Mutating an antibody Fv against a bacterial ferritin-like protein

The binder covered a mostly helical surface of a bacterial ferritin-like domain-containing protein, where two helical stretches and their connecting loop presented a mix of leucines, polar residues and charges.

Target sequence: MPAVTPKPVKTSDEAEDMLRFDLENEKETIRNYRRRIKQADELNEFALGEDLREILRDEQDHLNALATALGIDTPDPGIAD

Starting Fv: VH: EVQLVESGGGLVQPGGSLRLSCAASGFTLSNYFMSWVRQAPGKGLEWVSVIYLSGSTYYADSVKGRFTISRHNSKNTLYLQMNSLRAEDTAVYYCARLLIGDTVWGQGTTVTVSS VL: DIVMTQSPSFLSASVGDRVTITCRASQGIDRLLAWYQQKPGKAPKLLIYAASSLHSGVPSRFSGSGSGTEFTLTISSLQPEDFATYYCQQLFDLTSFTFGQGTKLEIK

Predicted starting complex, target first:
């Protein structure tokens, strides 16, 4: 029972897989906010839409950071159905 | 200075009707989506209904078809028309402005549905 | 409707304790979650919005975390005035703003 071994440091492949997983989650989050903003606009809720856009901006900054860490161009998440 | 004041609660028999009012002061009610939230004695909060600037309305399944949310812009007042009341509708009813990061609640008005 | 499930439903703790209350959503709600404090006979009071943002005037011992389906409200050092019931609410579904069932916190 190897209770004395330290927790292994993740390999570069494992770190990349974690970043790709986070990227896909962030894309889904952004799609959801885009849909909610569109829904808010259809409800004439422009103040709510402004609050949602502020949150969305933070999520897009996070997406950009993930793309940079992966060495790729920032993808377009699209809009959730 | 922003305030919501509910009124119109009372004792009513099952099957009866009641209209709640919520007077807003310090802001223009029609510029915000508005909700009703209720709390049965000793129980948790239950969201009841919302009305949006577009006029679109939505309801919790437990009240759908029986309750109607509306507003009167010149009176700066939100309403909840409650029909076909049941014992389980007994609660304190709050009106609320639930804007993200900026919520306003009234003090509540008590509705009791009992024989 | 999105079902919000809080745990524990009831909690008893001493002044100075660290208290954690959990809220789970039946589907992803991103960070569109609010935490409220309610004292007997009073309307709810906003503590945390957008999962982790502290509302103005709320003591810094309150904090929120989480995203997606799992969220936590933490009181870092419990005070006597923190005796209350705590609720989470999702604001993700614009057709139904459901609450959790509540967590009653009693101070020993």
């Amino acid at each position: 029972m190897p209770a004395v071994t330290p927790k292994p440091v993740k390999t570069s492949d494992e770190a990349e897989d974690m970043l790709r997983f986070d990227l896909e989650n962030e894309k889904e989050t952004i799609r959801n906010y885009r849909r909610r903003i569109k829904q808010a606009d259809e409800l004439n809720e422009f103040a709510l839409g402004e609050d949602l856009r502020e949150i969305l901006r933070d999520e897009q900054d996070h997406l950009n950071a993930l793309a940079t860490a992966l060495g790729i161009d920032t993808p377009d998440p699209g809009i959730a159905d | 200075e922003v305030q919501l004041v509910e009124s119109g609660g009372g004792l009513v028999q099952p099957g009866g009707s009641l209209r709640l009012s919520c007077a807003a002061s310090g802001f223009t009610l029609s510029n915000y989506f508005m909700s009703w939230v209720r709390q049965a004695p000793g129980k948790g909060l239950e969201w009841v209904s919302v009305i949006y600037l577009s006029g679109s309305t939505y309801y919790a399944d437990s009240v759908k078809g029986r309750f109607t949310i509306s507003r009167h812009n010149s009176k700066n007042t939100l309403y909840l028309q409650m029909n076909s009341l049941r014992a389980e509708d007994t609660a304190v009813y709050y009106c609320a402005r639930l804007l993200i990061g900026d919520t306003v609640w009234g003090q509540g008005t008590t509705v009791t549905v009992s024989s | 409707d999105i079902v919000m499930t809080q745990s524990p439903s009831f909690l008893s703790a001493s002044v100075g304790d660290r208290v954690t209350i959990t809220c789970r959503a039946s589907q992803g709600i991103d960070r569109l979650l609010a935490w409220y404090q309610q004292k007997p006979g009073k309307a709810p009071k906003l503590l945390i919005y957008a999962a982790s943002s502290l509302h103005s005037g709320v003591p810094s011992r309150f904090s929120g975390s989480g995203s997606g389906t799992e969220f936590t409200l933490t009181i870092s050092s419990l005070q006597p005035e923190d005796f209350a019931t705590y609720y989470c609410q999702q604001l993700f579904d614009l057709t139904s703003f459901t609450f959790g069932q509540g967590t009653k916190l009693e101070i020993k």

Binder residues carry the label VH or VL and are numbered sequentially along each chain; unlabelled residues belong to the target. All structures and outcomes came from computational prediction, and none was measured. Each trial added two mutations to the baseline, the best design up to that point.

1. The predicted effect of VH Y52V with VL L94F was a large reduction in binding. VH Y52 had rested against L43 and E45, and VL L94 against Q39, L43 and L48, so both chains met at L43. The variant could not be placed reliably. Shortening one side chain while enlarging the other may have spoiled their shared fit.

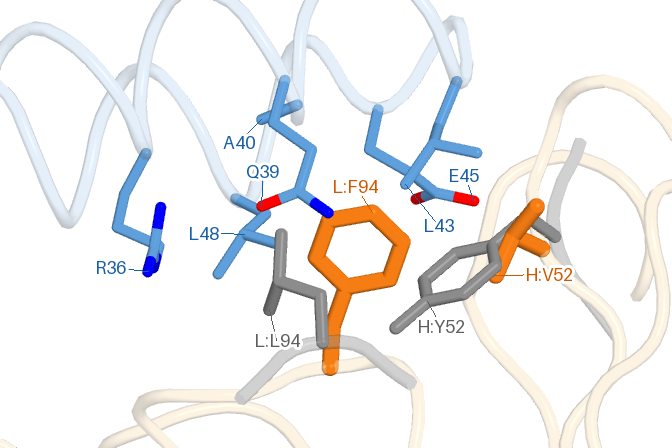
VH Y52V and VL L94F are overlaid on the baseline pose near Q39, L43, E45 and L48, with old side chains gray, new ones orange and target residues blue. Only one of the repeated predictions is pictured each time, with dashes for its possible hydrogen bonds; the text counts only contacts that most of the models share.

2. With VH L53I and VL L94D, the modelled hold on the target was much looser, and the binding position was uncertain. VH L53 had touched N44 and E45, hydrogen bonding to E45 through its backbone. Isoleucine moved a branch nearer that backbone, while aspartate brought a charge to a site beside two target leucines. Either could have been costly.

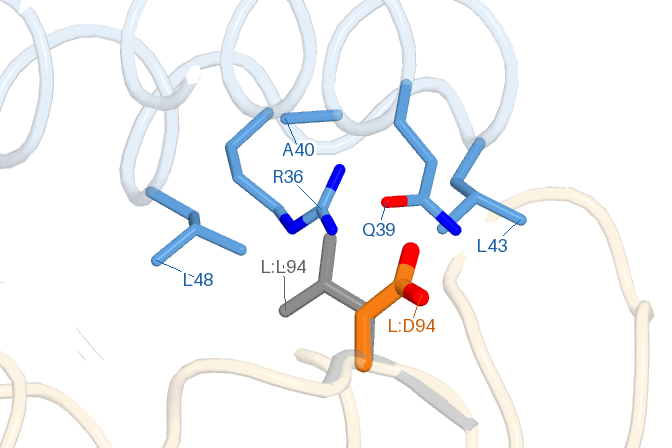
VL L94D is overlaid on the baseline pose near R36, Q39, L43 and L48.

3. The computed consequence of VH F33L with VH Y58H was weakened binding. VH F33, in CDR-H1, had lain against E45 and L48, whereas VH Y58 only grazed L43. No dependable pose emerged. Reduced coverage by the smaller leucine was a plausible cause, though the histidine could not be excluded.

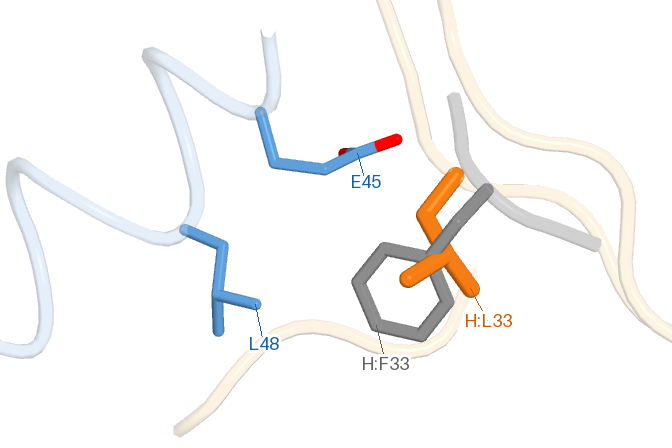
VH F33L is shown with E45 and L48.

4. VH I100A with VL T95R lowered predicted affinity and left the pose unresolved. Alanine removed most of a CDR-H3 side chain that had leaned on L48. Arginine added length and charge where threonine had scarcely reached Q39. Lost hydrophobic contact or crowding could have explained the decline.

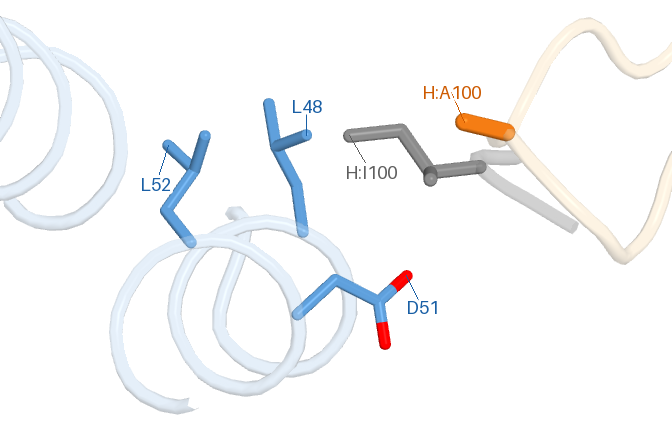
VH I100A is shown with L48, D51 and L52.

5. For VH Y52M with VL F92Y, the predicted effect was a steep fall in binding, with no trustworthy pose. Methionine replaced the flat ring beside L43 and E45 with a flexible chain. VL F92 had contacted N32 and R36, with a backbone hydrogen bond to R36; tyrosine added a hydroxyl that may have lacked room or a partner.

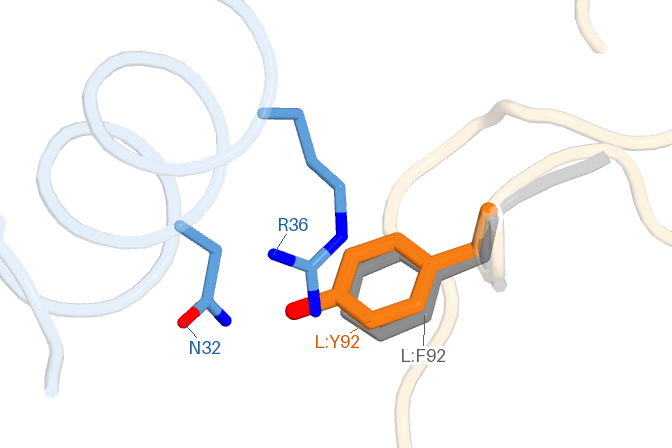
VL F92Y is overlaid on the baseline pose near N32 and R36.

6. The variant carrying VH Y52I and VL F92N was predicted to hold the target far more loosely. Both aromatic rings were gone, one from beside L43 and E45, the other from beside N32 and R36. Smaller replacements probably covered these residues less well, but the structure was too uncertain to tell.

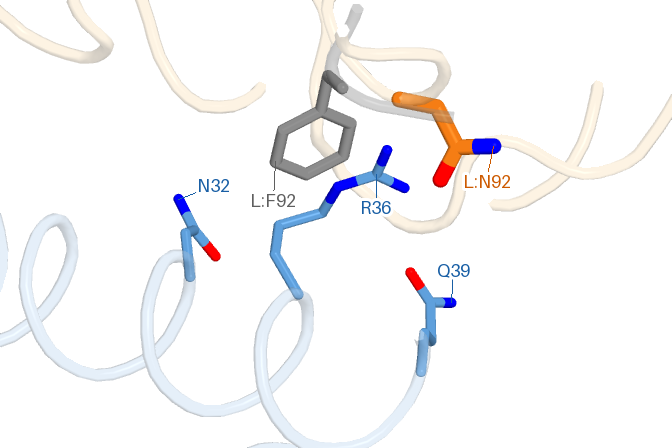
VL F92N is shown with N32, R36 and Q39.

7. The expected consequence of VH F33R with VH Y52F was roughly preserved binding. VH R33 still lay along E45 and L48 and added a salt bridge to E45. VH F52 kept both of tyrosine's contacts, suggesting that the ring mattered more than the hydroxyl. Elsewhere, VL L32 lost touch with L52. The new salt bridge came with no net gain, and the starting design remained the baseline.

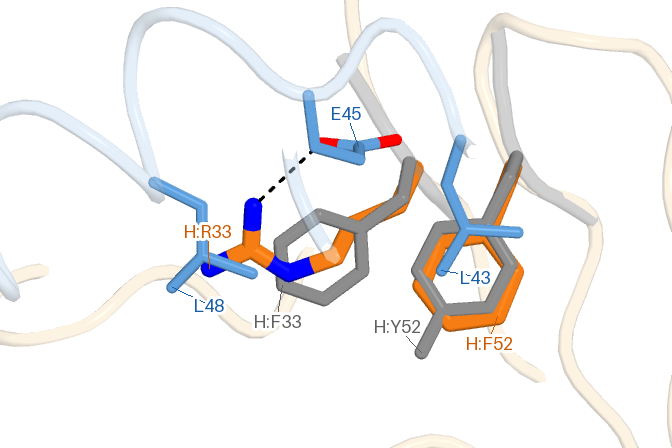
VH F33R and VH Y52F are shown with L43, E45 and L48.

8. VH Y52K with VL D30Q sharply weakened predicted affinity, and no reliable pose was found. Lysine offered E45 an opposite charge but again removed the ring. Glutamine lengthened and neutralized VL D30, which had hydrogen bonded to T29 and touched Y33. Every nonaromatic replacement of VH Y52 had accompanied a large loss, though always with a second mutation.

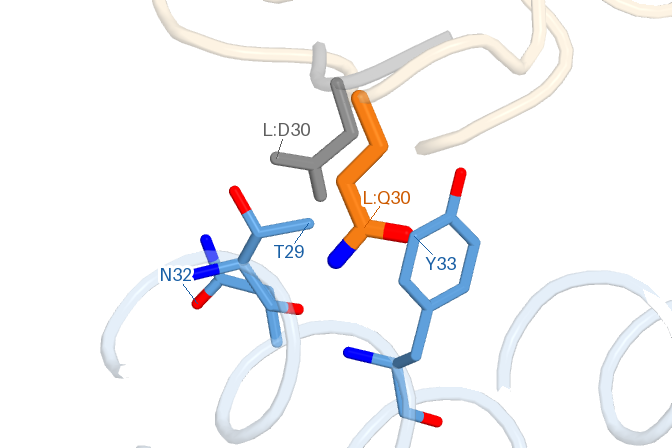
VL D30Q is overlaid on the baseline pose near T29, N32 and Y33.

9. The modelled effect of VH L53H with VH S54L was a reduction in binding. These CDR-H2 residues had gripped the target's loop region, with VH S54 hydrogen bonding to L43 backbone to backbone. Bulkier side chains might have hindered so close an approach, although the variant's placement was unclear.

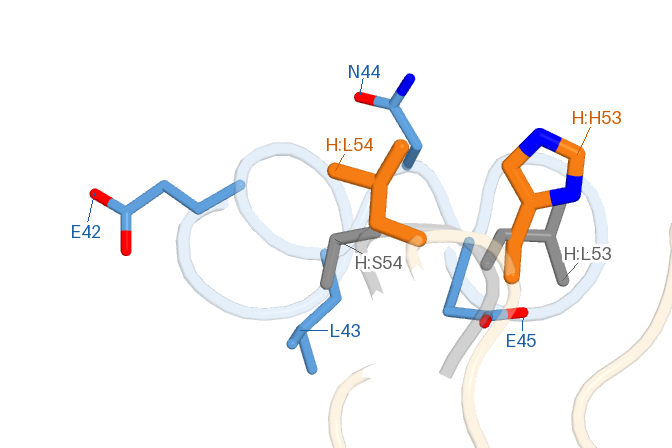
VH L53H and VH S54L are shown with E42, L43, N44 and E45.

10. With VH S54G and VL L32Y, the predicted hold was much looser, and the pose was undetermined. Glycine removed the side chain touching L43 and probably made CDR-H2 more flexible. Tyrosine put a larger ring where VL L32 had met Y33 and L52. The pairing could not show which mutation was responsible.

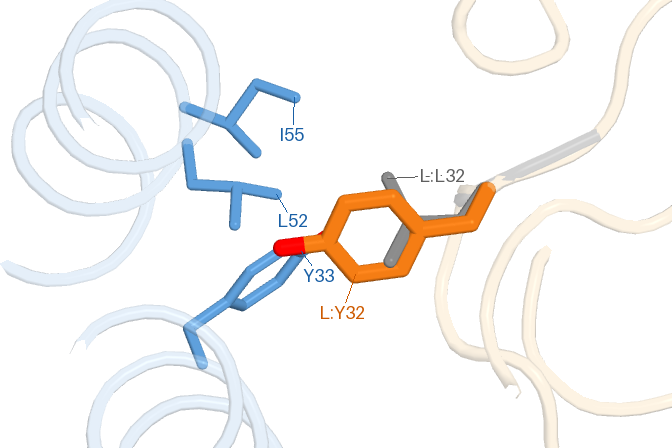
VL L32Y is overlaid on the baseline pose near Y33, L52 and I55.

11. The computed consequence of VL R31Q with VL L91M was greatly strengthened binding. VL Q31 kept the backbone hydrogen bond to Y33 and traded arginine's salt bridge with E59 for hydrogen bonds to both Y33 and E59. A shorter, neutral amide may have fitted between them better. VL M91, like the leucine, made no persistent target contact but might have acted indirectly, and VL L94 gained contact with R36. Both mutations entered the baseline.

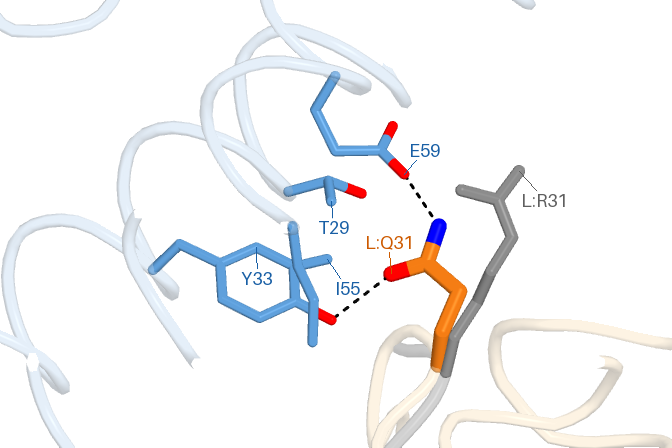
VL R31Q is shown with T29, Y33, I55 and E59.

12. VL D30W with VL A50T reduced predicted affinity. Tryptophan kept the contacts with T29 and Y33, including a hydrogen bond to T29, and also reached E28 and N32. VL T50, like the alanine, only brushed I55. The contacts did not explain the decline: a wider footprint was no guarantee of improvement.

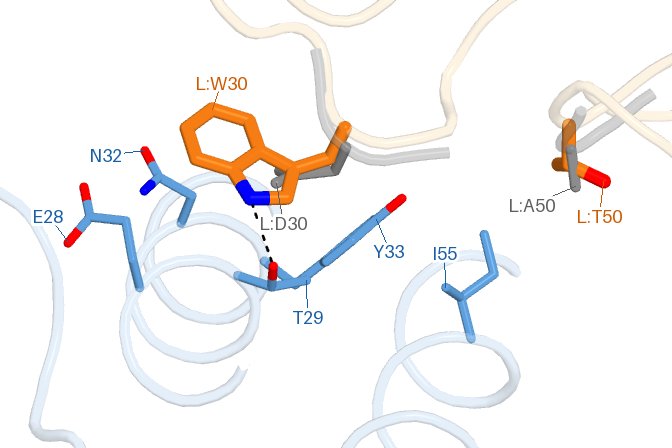
VL D30W and VL A50T are shown with E28, T29, N32, Y33 and I55.

13. The predicted effect of VL Q31E with VL L32I was a large drop in binding, with no credible pose. Glutamate could no longer donate a side-chain hydrogen bond and may have been repelled by E59. Isoleucine also altered the shape presented to Y33 and L52.

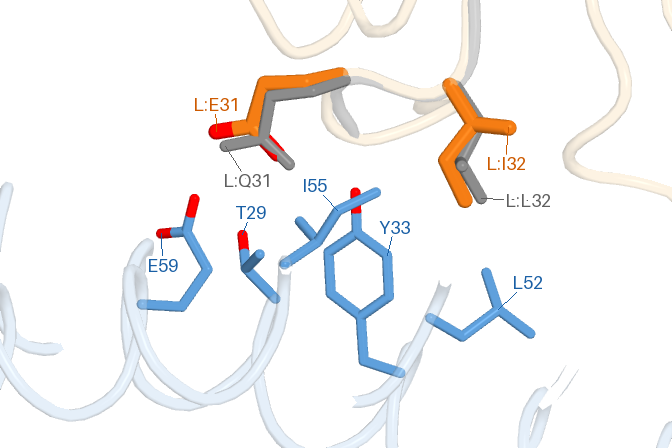
VL Q31E and VL L32I are overlaid on the baseline pose near T29, Y33, L52, I55 and E59.

14. With VH G101R and VH T103S, the modelled hold was firmer. Neither original residue had consistently touched the target. VH R101 now lay against D51 and formed salt bridges with D51 and E54, acidic neighbours one helical turn apart, while VH S103 stayed out of contact. The arginine was the likelier contributor, though it was not tested alone. Both were carried forward.

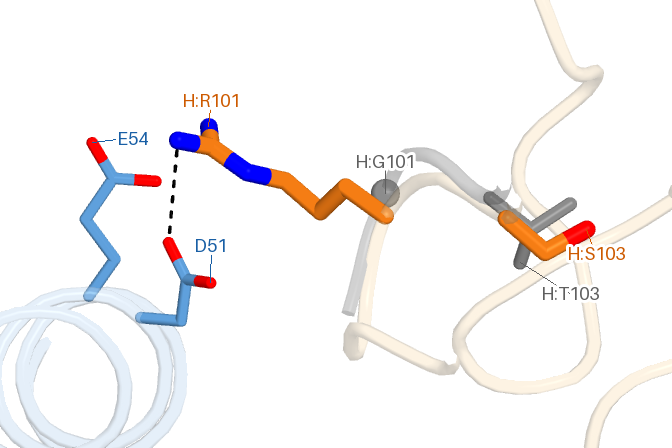
VH G101R is shown with D51 and E54.

15. The expected consequence of VH L98W with VL L32Y was strengthened binding. VL Y32 kept contact with Y33, exchanged L52 for R36 and hydrogen bonded to the backbone of N32. VH position 98 had no lasting target contact before or after. The Fv shifted: VH Y32 and VH L99 reached A47, while CDR-H2 gave up contacts with L43 and N44, including the backbone hydrogen bond of VH S54. Since VL L32Y had also appeared in trial 10, its value seemed to depend on the accompanying residues. This variant became the baseline.

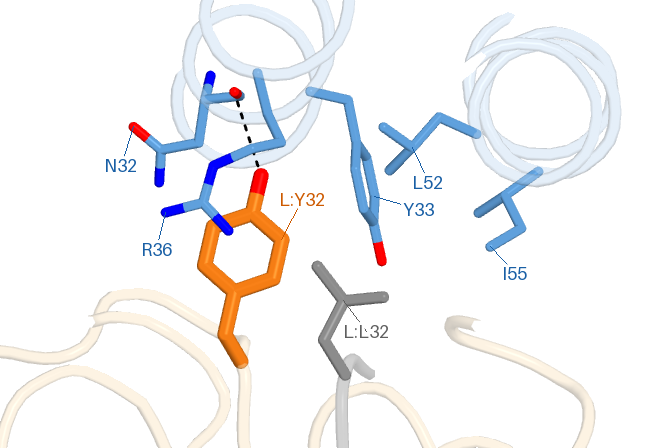
VL L32Y is shown with N32, Y33, R36, L52 and I55.

16. VH Y32F with VL L94Q greatly weakened predicted affinity, and the variant could not be positioned with confidence. Phenylalanine removed the hydroxyl from the residue beside A47, and glutamine made the side chain against R36 polar. Aromatic, acidic and amide replacements of VL L94 had all accompanied large losses, hinting that both its shape and its hydrophobicity mattered.

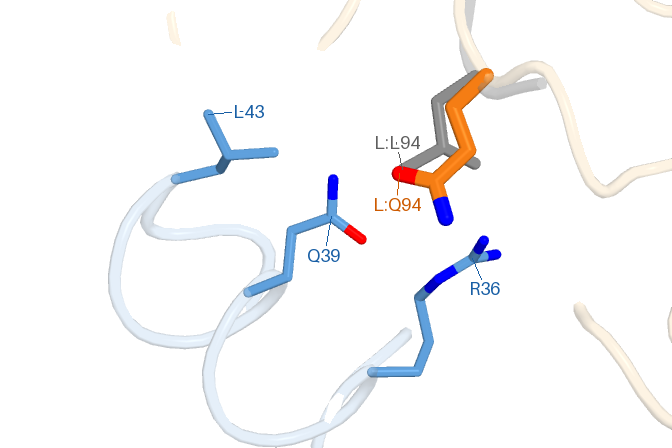
VL L94Q is overlaid on the baseline pose near R36, Q39 and L43.

The best design was that of trial 15, with a confidently modelled interface and predicted binding far stronger than at the start. It carried VH L98W, VH G101R, VH T103S, VL R31Q, VL L32Y and VL L91M.

Final Fv: VH: EVQLVESGGGLVQPGGSLRLSCAASGFTLSNYFMSWVRQAPGKGLEWVSVIYLSGSTYYADSVKGRFTISRHNSKNTLYLQMNSLRAEDTAVYYCARWLIRDSVWGQGTTVTVSS VL: DIVMTQSPSFLSASVGDRVTITCRASQGIDQYLAWYQQKPGKAPKLLIYAASSLHSGVPSRFSGSGSGTEFTLTISSLQPEDFATYYCQQMFDLTSFTFGQGTKLEIK

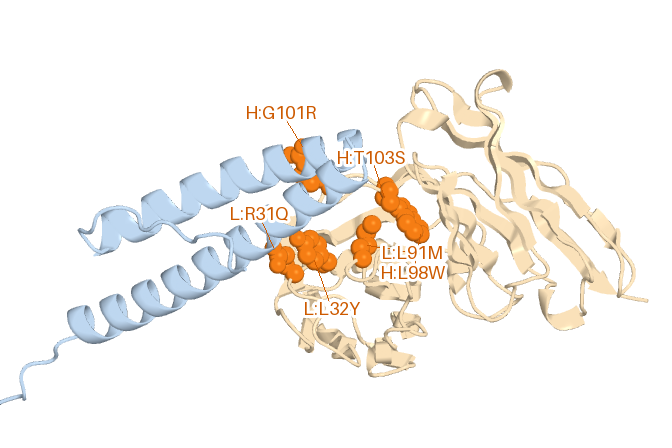
The final complex is shown with the target pale blue, the binder pale orange and side chains that differ from the start as orange spheres.

On the VH side, the predictions favored hydrophobic coverage of A47, L48, L52 and I55, shared among VH Y32, VH F33, VH L99 and VH I100. They also favored an aromatic ring at VH 52 and leucine at VH 53 beside E45, and arginine at VH 101 facing D51 and E54.

On the VL side, they favored a neutral hydrogen-bonding side chain at VL 31, which finally engaged T29, N32 and Y33, and, in the final context, tyrosine at VL 32. R36 was met by that ring, by leucine at VL 94 and by the backbones of VL M91 and VL F92.

Changes to avoid, bearing in mind that all were tested in pairs, included removing the ring at VH 52, shrinking VH I100, making VL 31 acidic, and replacing VH L53, VH S54, VL D30, VL F92 or VL L94.